# Editing a nanobody against acyl carrier protein

The target is a bacterial acyl carrier protein.

Target sequence: MTDLKNELRSLIVEALRLNQPPESIPENNLTATLGLDSINSLELLILVEDHFKIRINDEDLSVALVDSLDVLSNYITGKLLLPSQDSGEAEVGAII

Starting nanobody, numbered sequentially rather than by an antibody scheme: EVQLVESGGGLVQAGGSLRLSCVASGIPSLSFSLAWYRQPPGNERDWVATIVYDATNYADSVKGRFTVSRDNAKNTLYLQMNSLEPEDTATYYCWDHFRDIWGQGTLVTVSS

Predicted structure:
């Protein structure tokens, strides 16, 4: 529920090295509000991948994905709920 | 030191029910993403169900019969299995996606 969005807020503060508390990160318009460009958006998405142990598809790596906590959290949840969709290794990776 | 321990398995007749538990120890709280897998005798380990926070997903073969849930206060993941069939016979494992750790399994045998 809100735990995922709060965790994302903390990641955003850490990734962008912001001098503001996580609770001050808004739900949407993150690109305009935080001054996100393609470089720091990619850095944020890499931290999201590492933190949640998911793989973001290359075609989904965009500034649009990080612009809304709803969009980003739904993407993460979808990846976690469908382990076989992430790769053929998702089935087999659970075996390793 | 971090361990997952499954329990609740046993012998049950077709049509019956079992509730499996997976207790996590050595950590203050359950990971937000947990899953159940099962390995039928002589076969590969198959995905059964996943829970991410409060969201759930199930393999088609168990949808409507199995329910995954969690009790964070008890650091326990549950699998309620209803309308059991002989094809559900397997060793059931819980998996912590985040820590990449597995329990040792609990055997469920469904007889006709």

All structures here are computed, and each outcome comes from comparing predicted interfaces rather than from measurement.

## 1. Candidate V52Y

Problem: If we introduce V52Y, should we expect the binder to improve?

Solution: No, expect a steep decline. In CDR2, binder Val52 rests against Thr77, Leu80 and Leu81 on a target helix. With tyrosine, no reliable complex is predicted, which suggests too little room for a large ring. The starting design remains the incumbent.

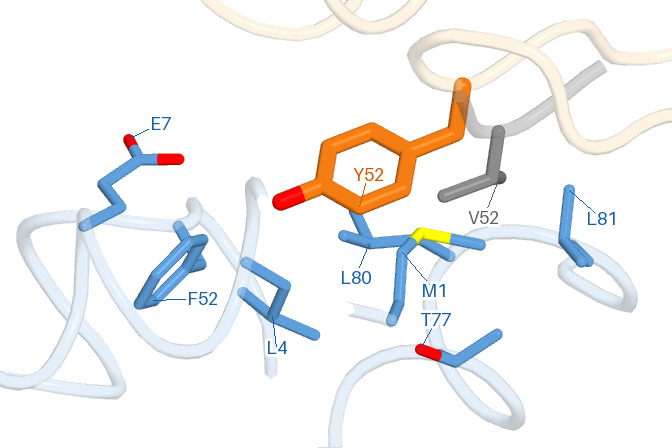
V52Y near target Thr77, Leu80 and Leu81, with the old side chain gray, the new one orange and target residues blue. In every panel, a dashed line is a polar contact in that particular model; the discussion ignores those that don't recur across predictions.

## 2. Candidate Y53F+F98V

Problem: Is Y53F+F98V harmful or helpful?

Solution: Very harmful, the prediction says. Binder Tyr53 lies against target Asp3 and Leu4 and hydrogen-bonds to Glu7, while binder Phe98 only grazes target His51 and Lys53. The candidate has no convincing placement and is dropped. Losing the tyrosine hydroxyl is a plausible cause, though F98V may contribute.

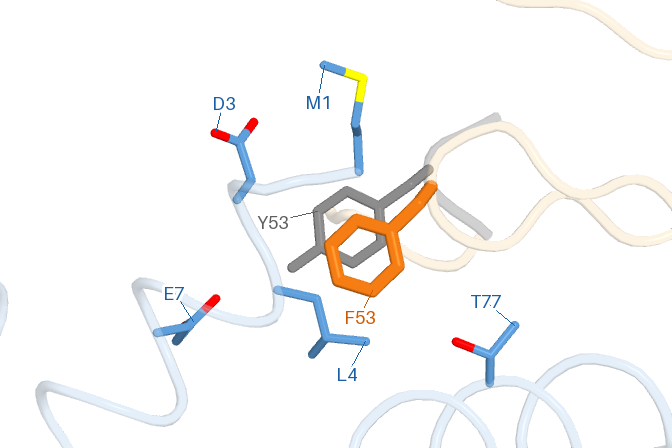
Y53F laid onto the incumbent's pose, near target Asp3, Leu4 and Glu7.

## 3. Candidate A55Q+F98Y

Problem: Is A55Q+F98Y deleterious to binding of the target?

Solution: No; it is predicted to be advantageous. Binder Ala55 touches target Leu81, whereas the longer glutamine reaches target Met1. In CDR3, Tyr98 settles against target Lys53, which phenylalanine only brushes. Either contact could explain the gain, and both edits enter the incumbent.

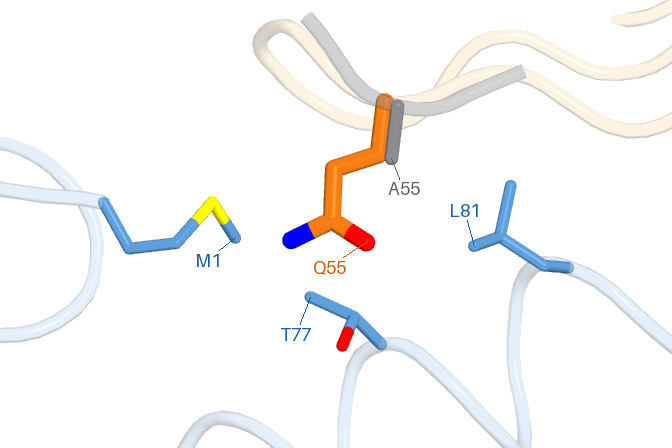
A55Q with target Met1, Thr77 and Leu81.

## 4. Candidate T50Y

Problem: Should we expect T50Y to improve the binder?

Solution: No, expect a large loss. The binder's compact Thr50 sits against target Leu81. Tyrosine leaves the binding mode uncertain, probably because its bulk crowds that leucine. The incumbent keeps threonine.

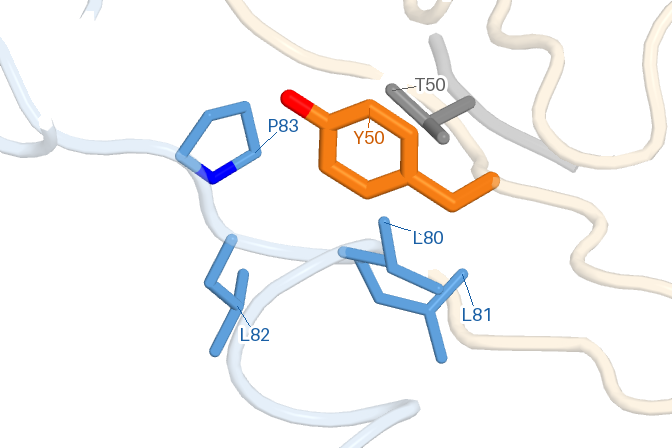
T50Y with target Leu80, Leu81, Leu82 and Pro83.

## 5. Candidate D54P+Y98W

Problem: Does D54P+Y98W harm or help?

Solution: It is predicted to do severe harm. Binder Asp54 skims target Met1 and binder Tyr98 leans on target Lys53, but the edited nanobody cannot be placed reliably. Proline may distort CDR2, or tryptophan may be too bulky. Neither edit is kept.

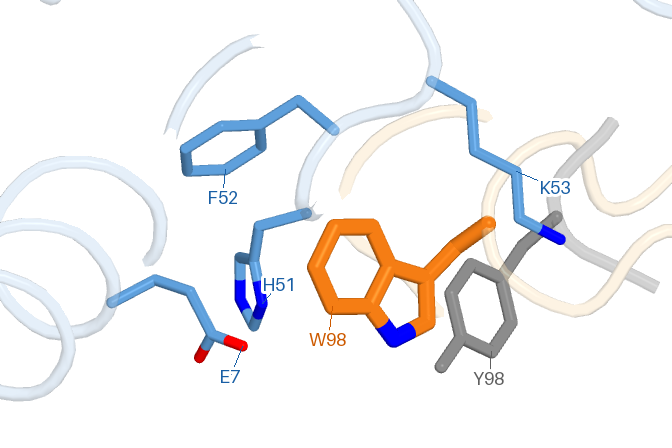
Y98W with target His51, Phe52 and Lys53.

## 6. Candidate D54P

Problem: Is D54P alone deleterious to binding?

Solution: Yes, strongly so in the prediction. Again no dependable complex emerges, so proline is enough to account for the previous loss, leaving the effect of Y98W unknown. The faint contact between binder Asp54 and target Met1 does not explain this, but a change in loop shape might. The incumbent stands.

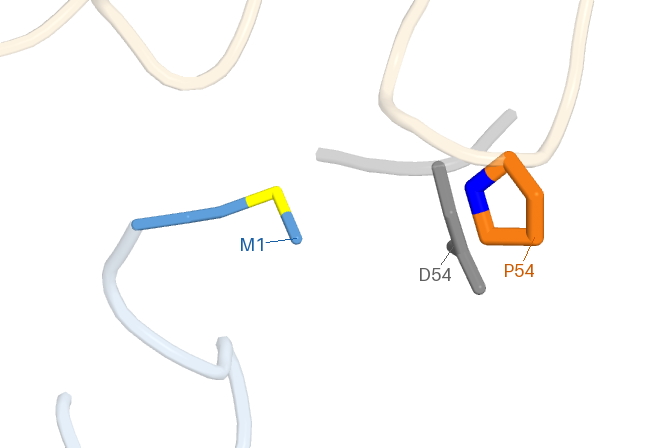
D54P beside target Met1.

## 7. Candidate Y53S+Q55E

Problem: If we introduce Y53S+Q55E, should the binder improve?

Solution: No, expect a sharp decline. Binder Tyr53 covers target Met1, Asp3 and Leu4 and bonds to Glu7, and binder Gln55 also meets Met1. The candidate has no trustworthy pose and is set aside. Serine is probably too short to replace the ring, and glutamate may be unwelcome near the target's acidic Asp3 and Glu7.

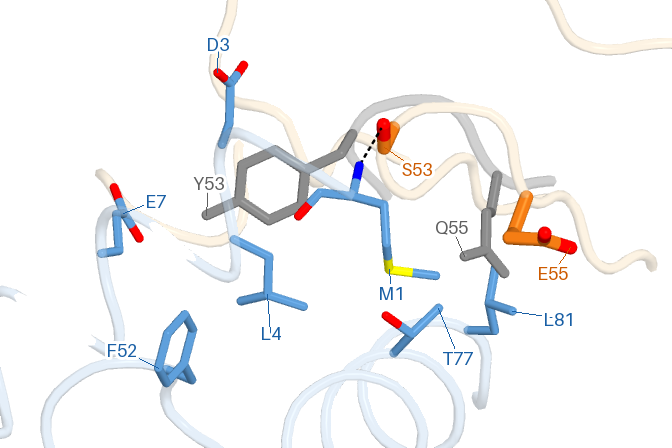
Y53S+Q55E with target Met1, Asp3, Leu4, Glu7 and Leu81.

## 8. Candidate T50V+Y53S

Problem: Is T50V+Y53S harmful or helpful?

Solution: Very harmful, as modelled, and the interface becomes uncertain. Valine matches the size of binder Thr50, beside target Leu81, but lacks its hydroxyl. Serine again removes the ring that spans the target's N-terminal residues. Y53S is the common suspect here and in the previous candidate, though neither isolates it. Both edits are discarded.

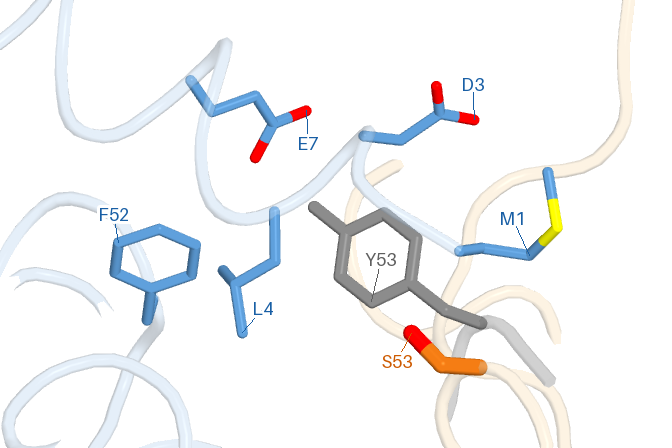
Y53S with target Met1, Asp3, Leu4 and Glu7.

## 9. Candidate D54L

Problem: Is D54L deleterious to binding of the target?

Solution: Yes, a large loss is predicted. Binder Asp54 hardly meets target Met1, yet leucine, a reasonable partner for methionine, yields no credible complex. Since proline also fails, the small, polar aspartate may support the CDR2 turn, a role that target contacts would not reveal. Asp54 stays.

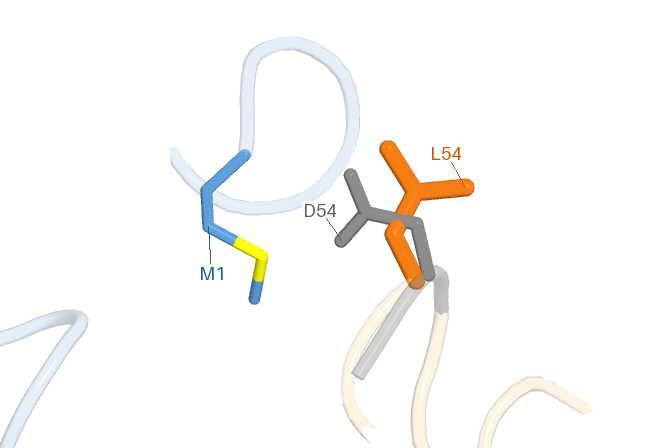
D54L laid onto the incumbent's pose, beside target Met1.

## 10. Candidate Y98K

Problem: If we introduce Y98K, should we expect a better binder?

Solution: Yes, improvement is expected. Like tyrosine, binder Lys98 lies along target Lys53, and it adds a hydrogen bond to the backbone of target His51. Binder His97 also gains one to the backbone of target Phe52. A flexible chain with an amino tip seems to suit the carbonyls exposed where a helix ends. Y98K joins the incumbent.

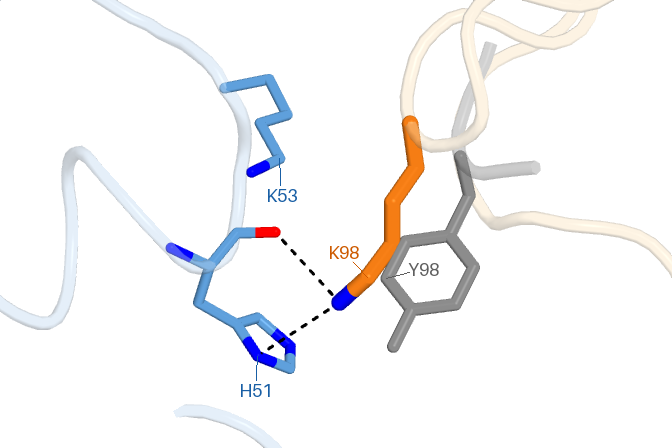
Y98K with target His51 and Lys53.

## 11. Candidate S33V+Q55A

Problem: Is S33V+Q55A harmful or helpful?

Solution: Harmful, by a wide predicted margin. Binder Val33 presses on target Leu80, which serine only grazes, and Ala55 keeps glutamine's contact with target Leu81. However, binder Phe32 leaves target Phe52 and Leu80 for Glu7, and Lys98 loses its backbone bond. These losses appear to outweigh the gains, which include binder Val52 meeting target Thr77. The incumbent is unchanged.

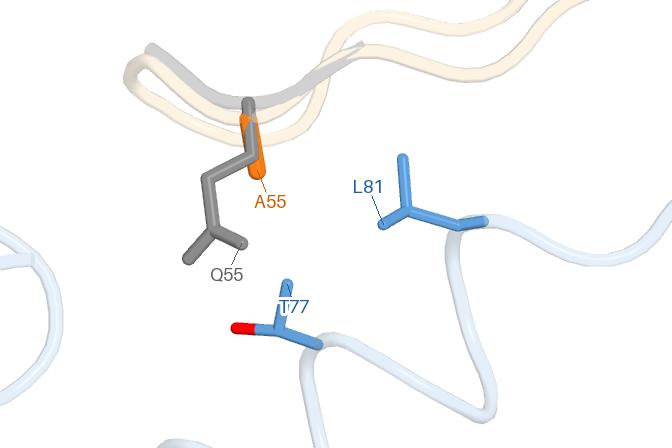
Q55A with target Thr77 and Leu81.

## 12. Candidate Q55D+T56A

Problem: Is Q55D+T56A deleterious to binding?

Solution: Yes, it is predicted to be deleterious. Binder position 55 still rests on target Leu81 and position 56 still skims it, so the contacts offer no explanation. A charge beside leucine could be costly, as could losing threonine's support for the strand. Neither edit is kept.

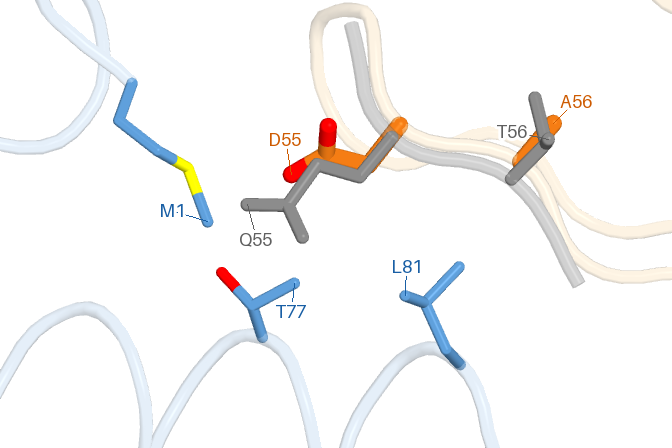
Q55D+T56A with target Met1, Thr77 and Leu81.

## 13. Candidate S29K+N57A

Problem: Should we expect S29K+N57A to improve the binder?

Solution: Yes, expect a gain. Binder position 29 has no lasting target contact as either serine or lysine. Ala57 gives up asparagine's hydrogen bond to the backbone of target Leu81 but stays against that residue. The pose shifts, and binder Gln55 regains contact with target Met1. A smaller residue at 57 may allow better seating, though the pair does not separate the edits. Both carry forward.

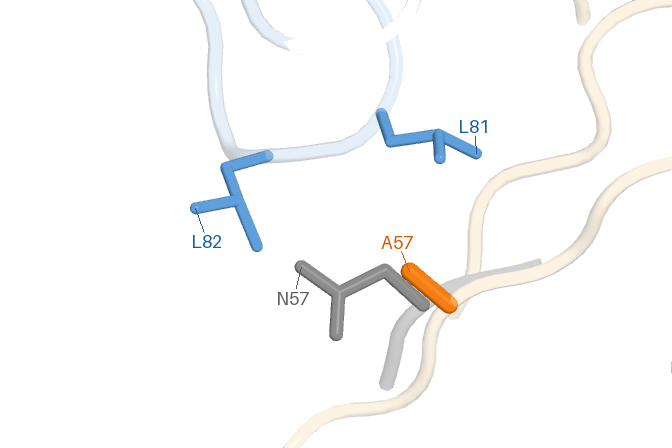
N57A with target Leu81 and Leu82.

## 14. Candidate H97V

Problem: Does H97V harm or help?

Solution: Severe harm is predicted. Binder His97 hydrogen-bonds to the backbone of target Phe52 and Lys53 while nestling against Lys53 and Leu80. Valine's short, nonpolar side chain cannot make such bonds, which likely explains why no reliable pose remains. The incumbent keeps histidine.

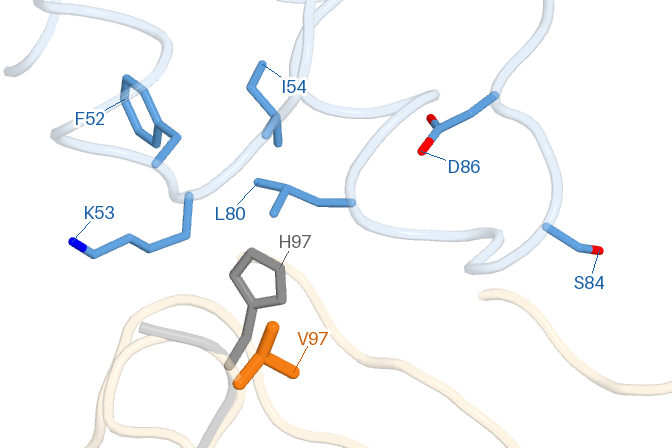
H97V with target Phe52, Lys53, Ile54 and Leu80.

## 15. Candidate S33M+Q55Y

Problem: Is S33M+Q55Y deleterious to binding of the target?

Solution: Yes, heavily so in the prediction. Binder Ser33 lightly touches target Leu80, and Gln55 lies against target Met1 and Leu81. With both enlarged, the nanobody has no convincing placement, perhaps through crowding at either site. The incumbent stands.

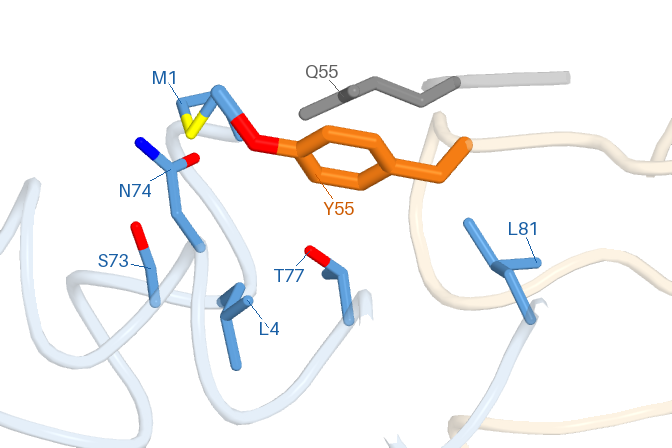
Q55Y with target Met1, Asn74, Thr77 and Leu81.

## 16. Candidate F32Y+S33A

Problem: If we introduce F32Y+S33A, should the binder improve?

Solution: Yes, improvement is expected. In CDR1, Tyr32 preserves phenylalanine's packing against target Phe52 and Leu80 and adds a hydrogen bond to the Phe52 backbone. Binder Ala33, like serine, only brushes Leu80. The new bond is a plausible cause, but the pose also moves and neither edit is tested alone. Both join the incumbent.

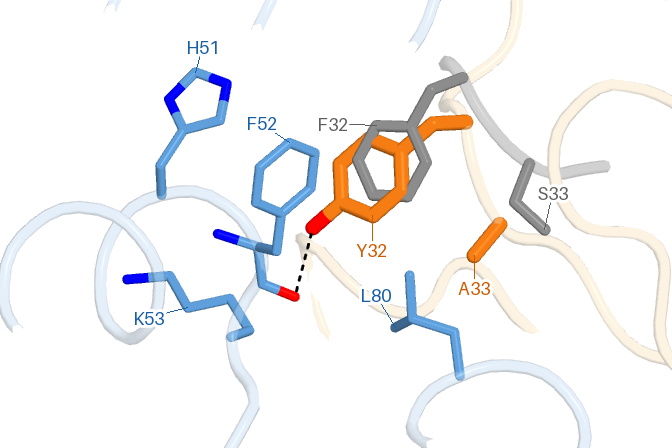
F32Y+S33A with target His51, Phe52, Lys53 and Leu80.

## 17. Candidate A57N

Problem: Is A57N harmful or helpful?

Solution: Harmful, as modelled. Binder Asn57 keeps alanine's contact with target Leu81 and recovers its backbone hydrogen bond. But the nanobody shifts, and binder Thr50 loses the bond it makes to that same backbone in the incumbent. The two donors may favor competing poses. Ala57 stays, and this reversal suggests that N57A contributes to the gain in candidate 13.

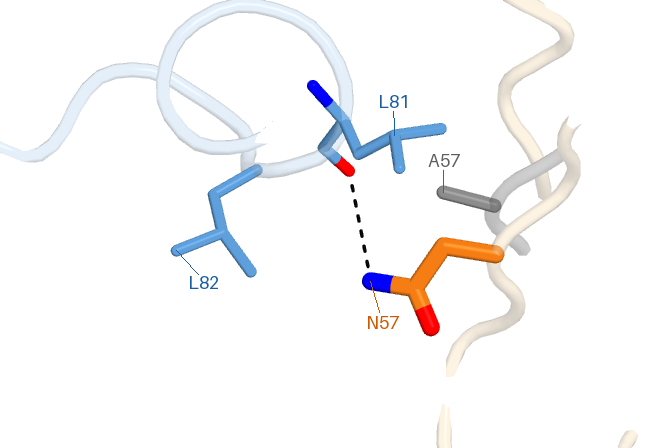
A57N with target Leu81 and Leu82.

## 18. Candidate Y32R

Problem: Is Y32R deleterious to binding?

Solution: Yes, a large loss is predicted. Binder Arg32 forms a salt bridge with target Glu7 and still touches target Phe52, but the pose moves, and tyrosine's backbone bond and contact with target Leu80 disappear. An ion pair seems a poor trade for a ring on this hydrophobic patch. Tyr32 stays.

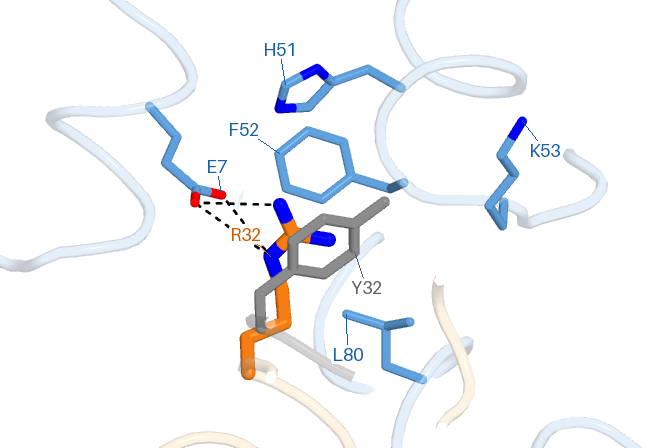
Y32R with target Glu7, Phe52 and Leu80.

## What the predictions favor

The best design is candidate 16, carrying S29K+F32Y+S33A+A55Q+N57A+F98K relative to the start. It is predicted to be far better than the starting nanobody, with a confidently modelled interface.

Final sequence: EVQLVESGGGLVQAGGSLRLSCVASGIPKLSYALAWYRQPPGNERDWVATIVYDQTAYADSVKGRFTVSRDNAKNTLYLQMNSLEPEDTATYYCWDHKRDIWGQGTLVTVSS

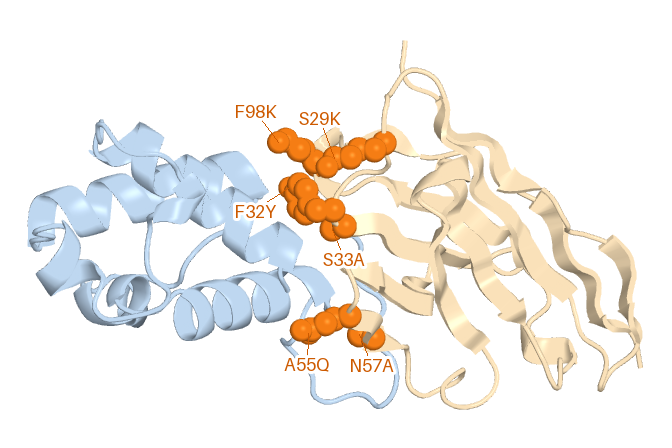
The final complex, with the target pale blue, the binder pale orange and side chains that differ from the start as orange spheres.

Around target Leu80 and Leu81, the predictions favor compact binder residues: Val52 for hydrophobic packing, Thr50 for a hydrogen bond to the Leu81 backbone, and alanine over asparagine at 57. Framework Trp47, which is never varied, covers the adjoining target Leu82 and Pro83.

Along the backbone of target His51, Phe52 and Lys53, they favor side chains that both pack and donate hydrogen bonds, as binder Tyr32 and His97 do. Lysine is preferred to tyrosine at binder position 98, although its contacts are not among the main ones in the final pose.

At the target's N-terminus, they favor keeping binder Tyr53, with its ring against Asp3 and Leu4 and its hydrogen bond to Glu7. The long, neutral binder Gln55 reaches target Met1, Thr77 and Leu81. Evidence for both positions comes only from paired edits.

In the binder, the predictions disfavor tyrosine at 50 or 52, valine at 97, arginine at 32, and proline or leucine in place of Asp54, despite its minimal contact. Larger residues at 33 are suspect, though never tested alone. An added hydrogen bond or salt bridge appears to pay only when the surrounding contacts survive.